# A nanobody against the mannitol repressor

The starting design is a nanobody that lies across several helices of the mannitol repressor and reaches an acidic loop beside them. All structures and binding outcomes described here are computed, and none comes from an assay.

Target sequence: MKELDEFIEANPHLKDFFPFLELLNKESHRGQVLISSSYLEEQLGQMLQAFFLKSPKAKKLVEGGYAPLQSFSARITTCFLLGLISEDERHDLDLIRDVRNEFAHKIHTTFETQCIASRCEQLKHQAFAEKDEVKMPAFAQFSTAATSLILHLVNRPHYVGKRRCEFQNWKY

Starting nanobody: EVQLVESGGGVVQPGGSLRLSCVASRIIVGLSHMAWYRQTPGNQRDWLATIALNGYLRYADSVKGRFTVSRDNAKNTVYLQMNSLRPEDTALYYCRDKDYDYWGQGTLVTVSS

Computed backbone of the complex, before any changes:
């Protein structure tokens, strides 16, 4: 534990990551989709609030009923247009949202469902495959990409906050 | 600096078993996609097994059923359990962090009667 404990002390934002991943991996396939996508959606909301001017209006824009940026789709698009996530991150977040929507609204959805399998094949944040590697099943494609994005975005709000939007001095 | 240090290699008879270890420093094995490779003289490195960030396992056909990859995050270590070893498994075995492309120095496995 010595090496991991020292690393966590230097990167305290990761102290909950391994326990979270452990709990996530024990969930059903549907549970993993819903929990991982909810985590990513929350992180995008935190990134937006870290970027916007410090104001109660920022929270009202992002959280709560009827907030314009409460939805996963709105958060993905806005983070991308503000340059807070990459094109590859946006691409995979859109696919994850679509998979989440199928699992959330249709009780018969599984990773063998054709539209789910097709979306998982398009995910970019997978472990790169060696030339000889067989293709992973759709669940593994999804789980790998979602876990990679969680790791990439777990501390992103902190870095975004260092580049928070600033008031400009506009002339009349 | 990142280091991956393989150990556990040695000489073993055909049909025997060995367990290789890859101890990491300055990276955390549970935060990367980790893999094992081997190389015989005059040949390119062959991929053997991957443990994905999320724990999903993949194996090359040549070792499937005989080799098992695992990791212990508490010890920051990746293992390769090799069973039913054959003379053609004789090689230098390497651990790799696939996300940042770090390699260990290798550990030699010799399978001979």
């Amino acid at each position: 534990m010595k090496e991991l404990d020292e690393f966590i002390e230097a990167n305290p934002h990761l102290k909950d990551f391994f326990p979270f991943l452990e709990l996530l991996n024990k969930e059903s396939h549907r549970g993993q989709v819903l929990i991982s996508s909810s985590y990513l959606e929350e992180q995008l909301g935190q990134m937006l609030q870290a970027f916007f001017l410090k104001s109660p209006k920022a929270k009202k824009l992002v959280e709560g009923g009827y907030a314009p940026l409460q939805s996963f789709s709105a958060r993905i698009t806005t983070c991308f247009l503000l340059g807070l996530i990459s094109e590859d991150e946006r691409h995979d977040l859109d696919l994850i949202r679509d998979v989440r929507n199928e699992f959330a609204h249709k009780i018969h959805t599984t990773f063998e469902t054709q539209c789910i399998a097709s979306r998982c094949e398009q995910l970019k944040h997978q472990a790169f495959a060696e030339k000889d590697e067989v293709k992973m099943p759709a669940f593994a494609q999804f789980s790998t990409a979602a876990t990679s994005l969680i790791l990439h975005l777990v501390n992103r709000p902190h870095y975004v906050g260092k580049r928070r939007c600033e008031f400009q001095n506009w002339k009349y | 600096e990142v280091q991956l240090v393989e150990s556990g290699g040695g000489v073993v008879q055909p049909g025997g078993s060995l367990r290789l270890s890859c101890v990491a420093s300055r990276i955390i094995v549970g935060l990367s996609h980790m893999a094992w490779y081997r190389q015989t003289p005059g040949n390119q490195r062959d991929w053997l097994a991957t443990i994905a960030l999320n724990g999903y396992l993949r194996y090359a056909d040549s070792v499937k059923g005989r080799f098992t990859v695992s990791r212990d995050n508490a010890k920051n270590t990746v293992y390769l359990q090799m069973n039913s070893l054959r003379p053609e498994d004789t090689a230098l075995y390497y651990c790799r962090d696939k996300d940042y492309d770090y390699w260990g120095q290798g550990t030699l496995v010799t399978v001979s009667s």

Numbering is sequential along each chain, with no antibody scheme, and residues belong to the nanobody unless marked as the target's.

In CDR1, I28 and L31 cover a hydrophobic patch that includes target L4, F7, F17 and F18. CDR2 rests on the helix carrying target S143, T144 and T147. Meanwhile R58, R96 and K98 form salt bridges with the loop's glutamates, target E130 and E133.

## The central helix and neighbouring loop

For H33->Y with N54->H, the model expects binding to fall sharply. In the starting design, H33 lies against target A127 and T144, while N54 hydrogen-bonds to target N25, S143 and T144. Larger rings may not fit these sites, but the variant cannot be placed reliably enough to tell. Neither substitution is kept.

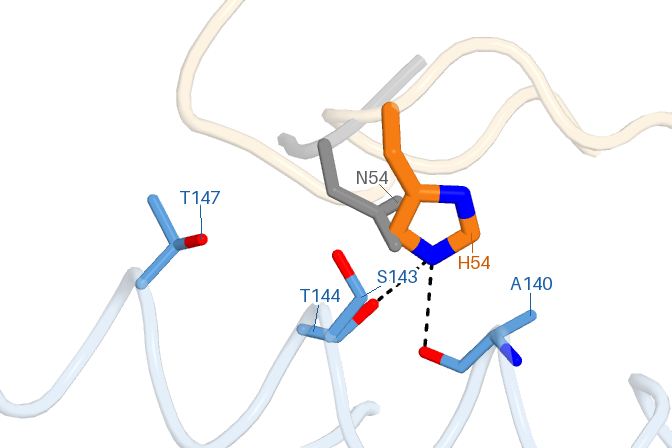
N54->H beside target A140, S143, T144 and T147, with the old side chain gray, the new one orange and the target blue. The close-ups each come from a single predicted structure, whose polar contacts are dashed; only those that persist from model to model count as bonds in the text.

With H33->N and R58->Y, the predicted grip tightens greatly, and this design becomes the current lead. The smaller N33 keeps target A127 but leaves T144. Y58 gives up a salt bridge to target E133 and lies against target F128, M136 and A140. That nonpolar surface plausibly suits a ring, though either substitution could drive the gain.

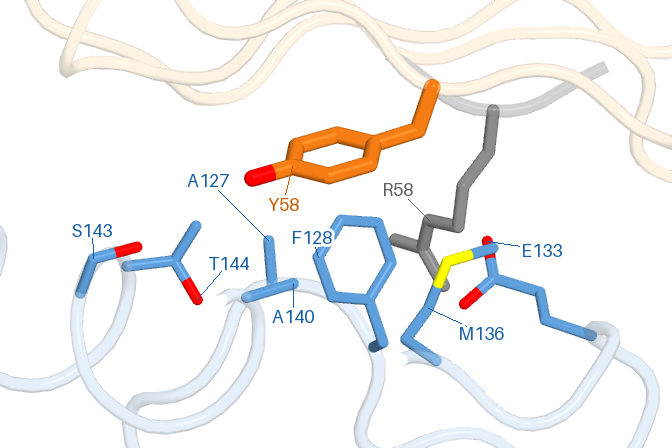
R58->Y among target residues including F128, E133, M136 and A140.

Pairing V29->L in CDR1 with L57->T in CDR2 hurts computed binding, so the current lead stands. Neither position holds a steady contact before or after. Elsewhere, I28 leaves target E3 and Y56 loses a hydrogen bond to target Q32, so the cost may be indirect.

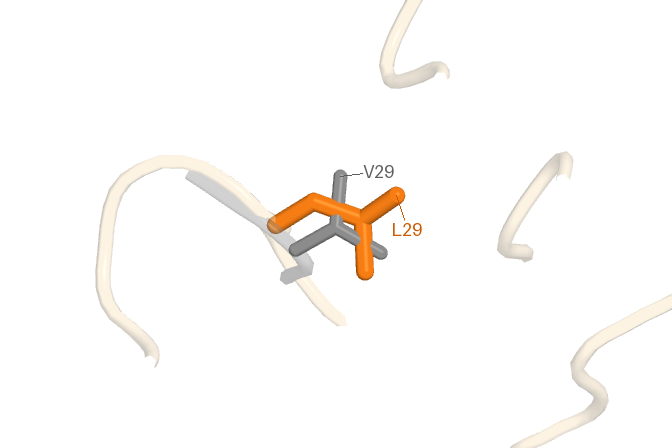
V29->L, with no target residue near enough to draw.

For Y56->L with R96->Q, the model expects binding to fall, and both are dropped. Y56 touches target N25 and F139 and hydrogen-bonds to target Q32, whereas leucine, with no hydroxyl, reaches only target A140. Neutral Q96 loses the salt bridge to target E130. Each substitution thus removes a polar interaction.

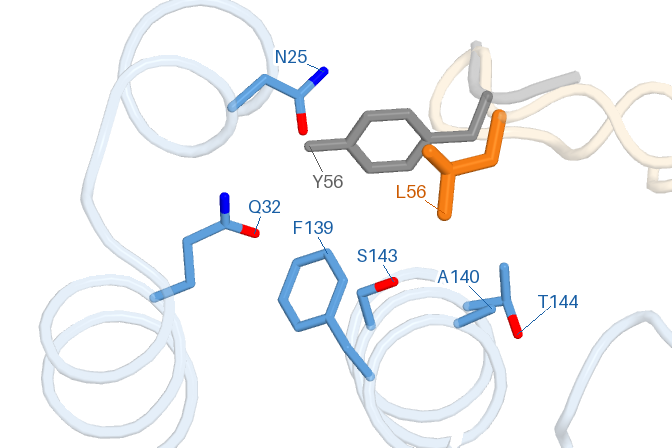
Y56->L near target N25, Q32, F139 and A140.

The modelled grip of the N33->H, Y100->R design loosens greatly, leaving the current lead in place. H33 regains target T144 and adds a hydrogen bond to target S148, while position 100 in CDR3 has no stable contact either way. These contacts do not explain the loss: touching more of the target need not mean fitting it better.

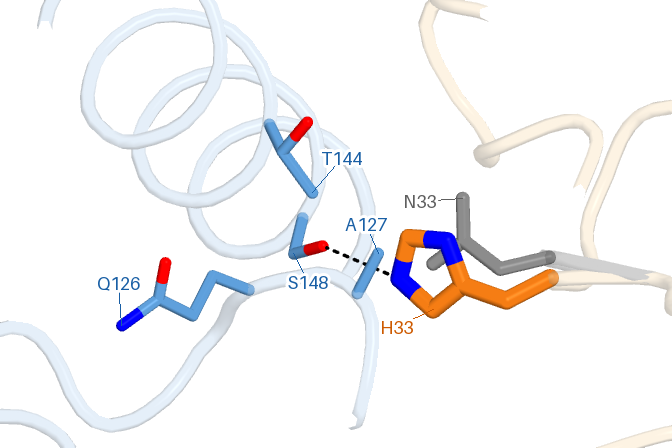
N33->H beside target Q126, A127, T144 and S148.

## CDR1 and the aromatic patch

Combining L31->V with N33->L badly hurts predicted binding, and neither is kept. In the current lead, L31 reaches target F7, F17, F18 and L151, and N33 meets target A127. The variant has no dependable pose. Valine's shorter reach or the loss of the polar amide at 33 might be responsible.

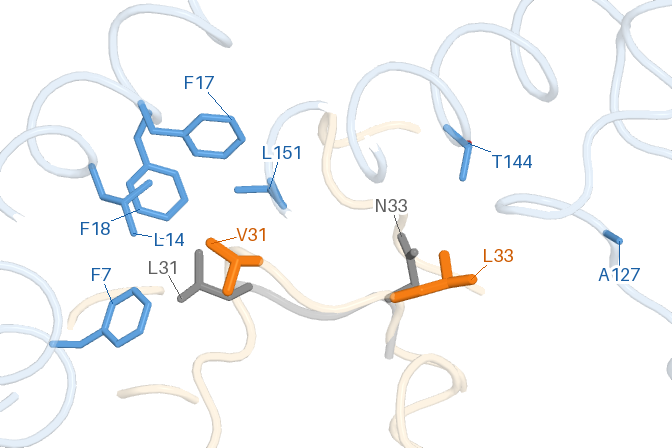
L31->V and N33->L, with target residues including F7, F17, F18, A127 and L151.

For L31->R with L53->E, the model expects binding to fall steeply, so both leucines stay. L31 sits in the aromatic patch, and L53 in CDR2 rests on target T147 and L151. Burying charges on such largely nonpolar surfaces is usually costly, a likely explanation even though the variant's placement is uncertain.

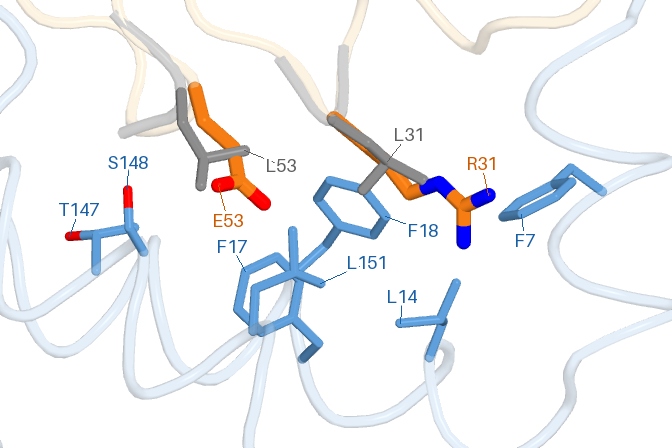
L31->R and L53->E laid onto the earlier design's pose, near target F7, F17, F18, T147 and L151.

The predicted grip loosens greatly with I28->L and Y56->K, which are discarded. No trustworthy pose emerges here either. The first substitution changes the branching of a side chain fitted against target E3, L4 and F7. The second puts a flexible charge where a ring meets target N25 and F139. Their effects cannot be separated.

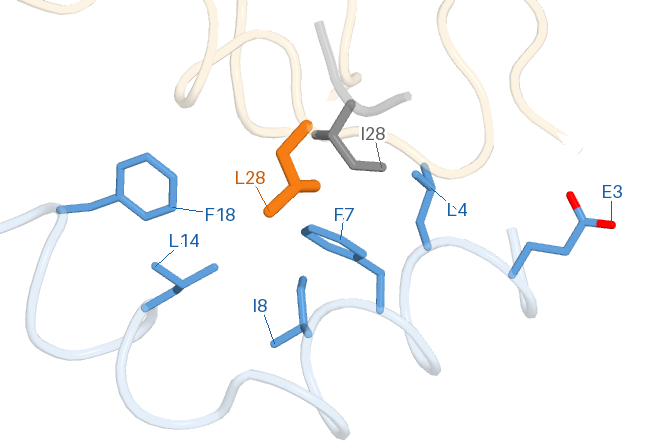
I28->L among target E3, L4, F7, I8, L14 and F18.

## CDR2 and its flanking contacts

Making S32->G and Y58->A together helps computed binding, giving a new current lead. G32 grazes target L151, where serine had no steady partner. A58 keeps target F128 and trades target M136 and A140 for V134.

The whole nanobody also shifts. I27 takes over target F7 from I28 and L31, and T50 gains contact with target A127 and a hydrogen bond to target E133. The smaller residues may give it room to settle differently.

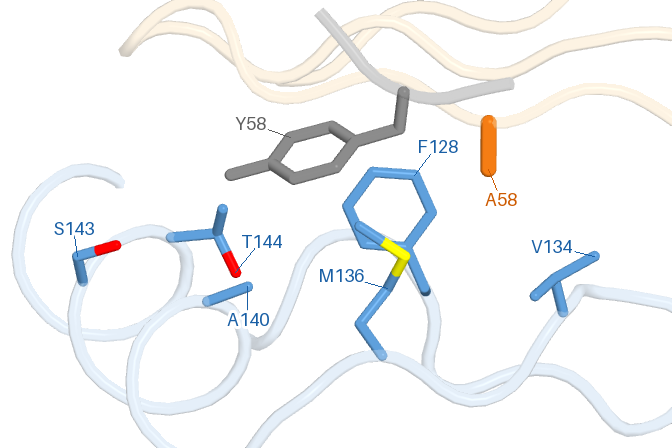
Y58->A near target F128, V134, M136 and A140.

For N54->D with A58->Y, the model expects binding to fall sharply, and the current lead is unchanged. D54 still hydrogen-bonds to target S143, but leaves target T144 and brings a charge to a neutral site. Y58 returns to target M136 and A140, the pose moves, and T50 loses its new contacts. Either the charge or the restored bulk could be at fault.

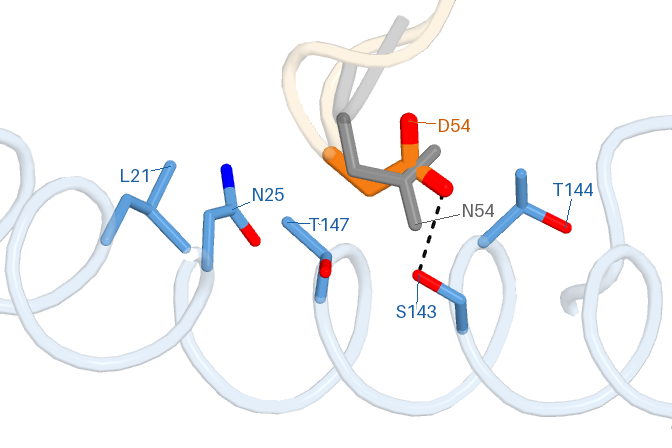
N54->D beside target L21, N25, S143, T144 and T147.

The modelled grip of the I27->L, R96->E design loosens greatly, and it is set aside. L27 retains target F7 and adds N11. E96, however, loses the salt bridge to target E130 and carries the same charge as that acidic loop. The charge reversal seems the likelier cause, although it is not tested alone.

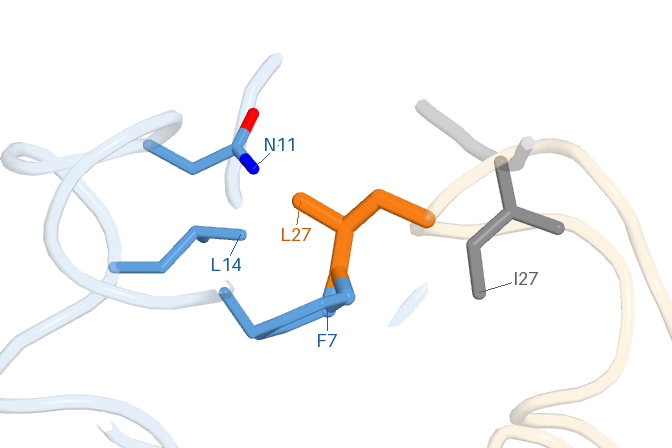
I27->L beside target F7, N11 and L14.

Introducing L31->R and Y56->R severely hurts predicted binding, so neither carries forward. R31 lies against target L151, which leucine only brushes in the current lead. R56 keeps target F128 and M136 but loses tyrosine's contacts with target F139, A140 and T144. A slender, charged side chain probably covers this surface less well than a ring.

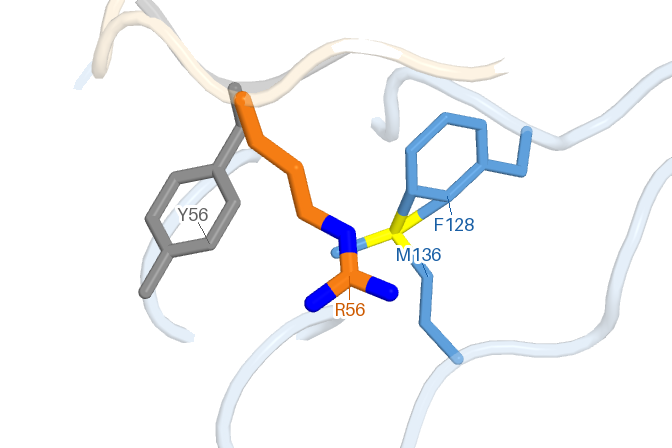
Y56->R near target F128 and M136, with the old binder laid onto the new pose.

For Y56->G with Y59->R, the model expects binding to fall, and both tyrosines stay. Lacking a side chain, G56 only skims target M136 and A140, while position 59 grazes target V134 either way. The pose shifts and I28 gains target E3 and L4, which may partly offset the missing ring.

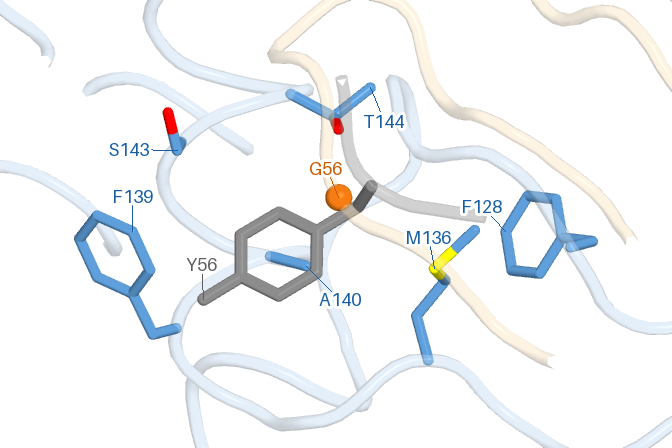
Y56->G among target residues including F128, M136, F139 and A140.

## The helical face, from CDR1 to CDR3

With V29->L and Y100->H, the predicted grip tightens, and this design becomes the current lead. Position 29 moves from target L151 into the patch of target F7, L14 and F17. Position 100 moves from target H152 to L151, and neighbouring D99 gains packing against target S148.

V29->L appeared earlier in a design that fared worse, with a different partner substitution and no steady contact at 29. The intervening change of pose may be what lets leucine reach the patch, though H100 could also contribute.

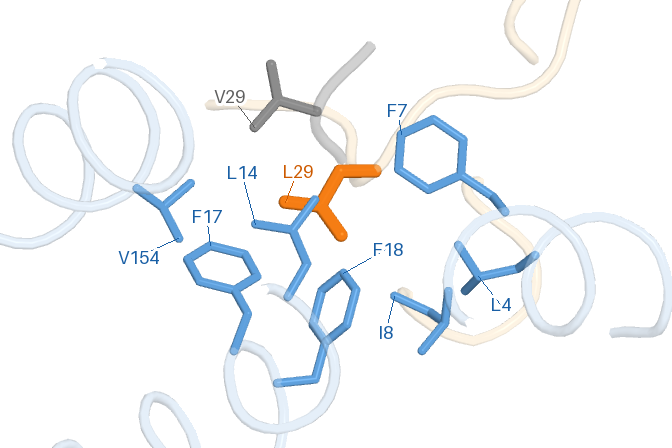
V29->L among target residues including F7, L14, F17 and F18.

Pairing T50->N with N54->Y greatly hurts computed binding, and both are dropped. N50 loses threonine's contacts with target A127, F128 and E133. Y54 trades hydrogen bonds to target N25 and S143 for one to target S36. The nanobody shifts and L29 leaves target F7 and L14, suggesting that changes in CDR2 can unseat CDR1.

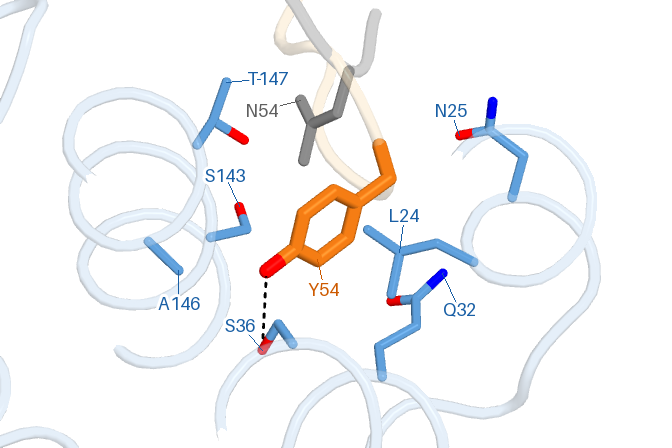
N54->Y near target L24, N25, Q32, S36 and S143.

For L31->I with D99->H, the model expects binding to fall, so the current lead stands. I31 gains target F7 and F18, but L29 loses target F7 and L14, as though the two compete for the patch. H99 keeps aspartate's packing and its hydrogen bond to target H152, but not the one to target S148.

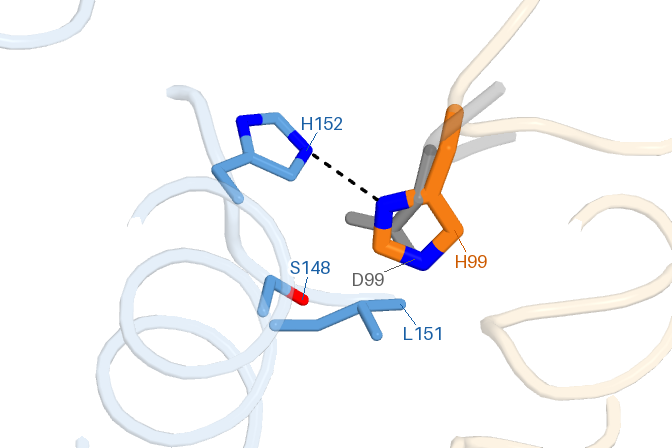
D99->H beside target S148, L151 and H152.

## The edge of the acidic loop

The predicted grip of the T50->V, A58->L design loosens greatly, and neither substitution is kept. Valine resembles threonine in shape but has no hydroxyl to offer target E133, and V50 makes no lasting contact. The larger L58 only brushes target V134 and M136, whereas alanine sits against target F128 and V134. Both lost polarity and added bulk may matter.

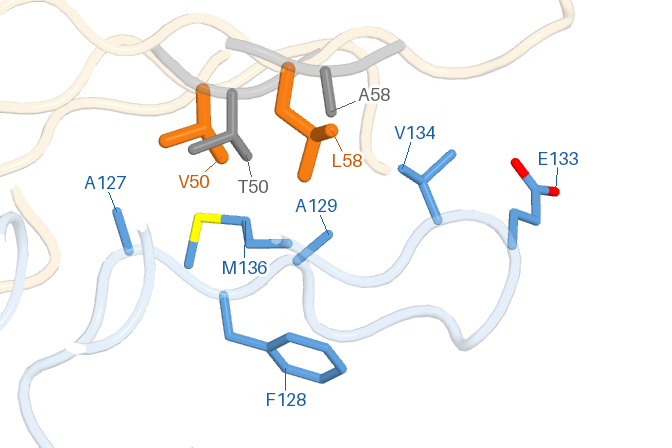
A58->L and T50->V beside target A127, F128, A129, E133, V134 and M136.

## What this target wants from a binder

The best design overall carries V29->L, S32->G, H33->N, R58->A and Y100->H. It is predicted to bind far better than the starting design, and its interface is modelled with confidence.

Its sequence: EVQLVESGGGVVQPGGSLRLSCVASRIILGLGNMAWYRQTPGNQRDWLATIALNGYLAYADSVKGRFTVSRDNAKNTVYLQMNSLRPEDTALYYCRDKDHDYWGQGTLVTVSS

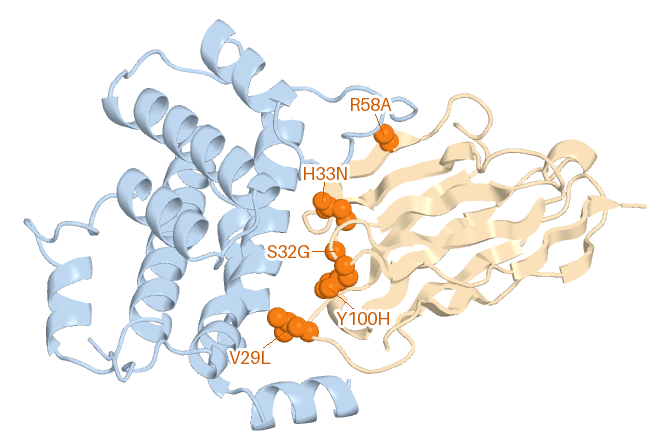
The whole final complex, with the target pale blue, the binder pale orange and side chains that differ from the start as orange spheres.

Because substitutions come in pairs, preferences at single positions are inferences. On the helical face, the predictions favor aliphatic side chains: I27 and L29 around target F7, and L53 against target L21, T147 and L151. Which CDR1 residue fills the aromatic patch depends on the pose.

Along the central helix, they favor a compact, neutral amide at 54 for hydrogen bonds to target N25 and S143, and an aromatic ring at 56 over target F128, F139 and A140. D99 supplies hydrogen bonds to target S148 and H152, with H100 alongside on target L151.

At the acidic loop, they favor positive charge, with R96 facing target E130 and K98 facing target E133, supported by W47 and the hydroxyl of T50. Small residues at 32, 33 and 58 appear to suit this arrangement.

The designs that fare worse suggest avoiding charge at 31, 53, 54 or 56, larger side chains at 33 or 54, and removal of the hydroxyl at 50, the ring at 56 or the positive charge at 96. Tyrosine at 58 is part of an early gain, but once the nanobody has shifted, the predictions favor keeping that position small.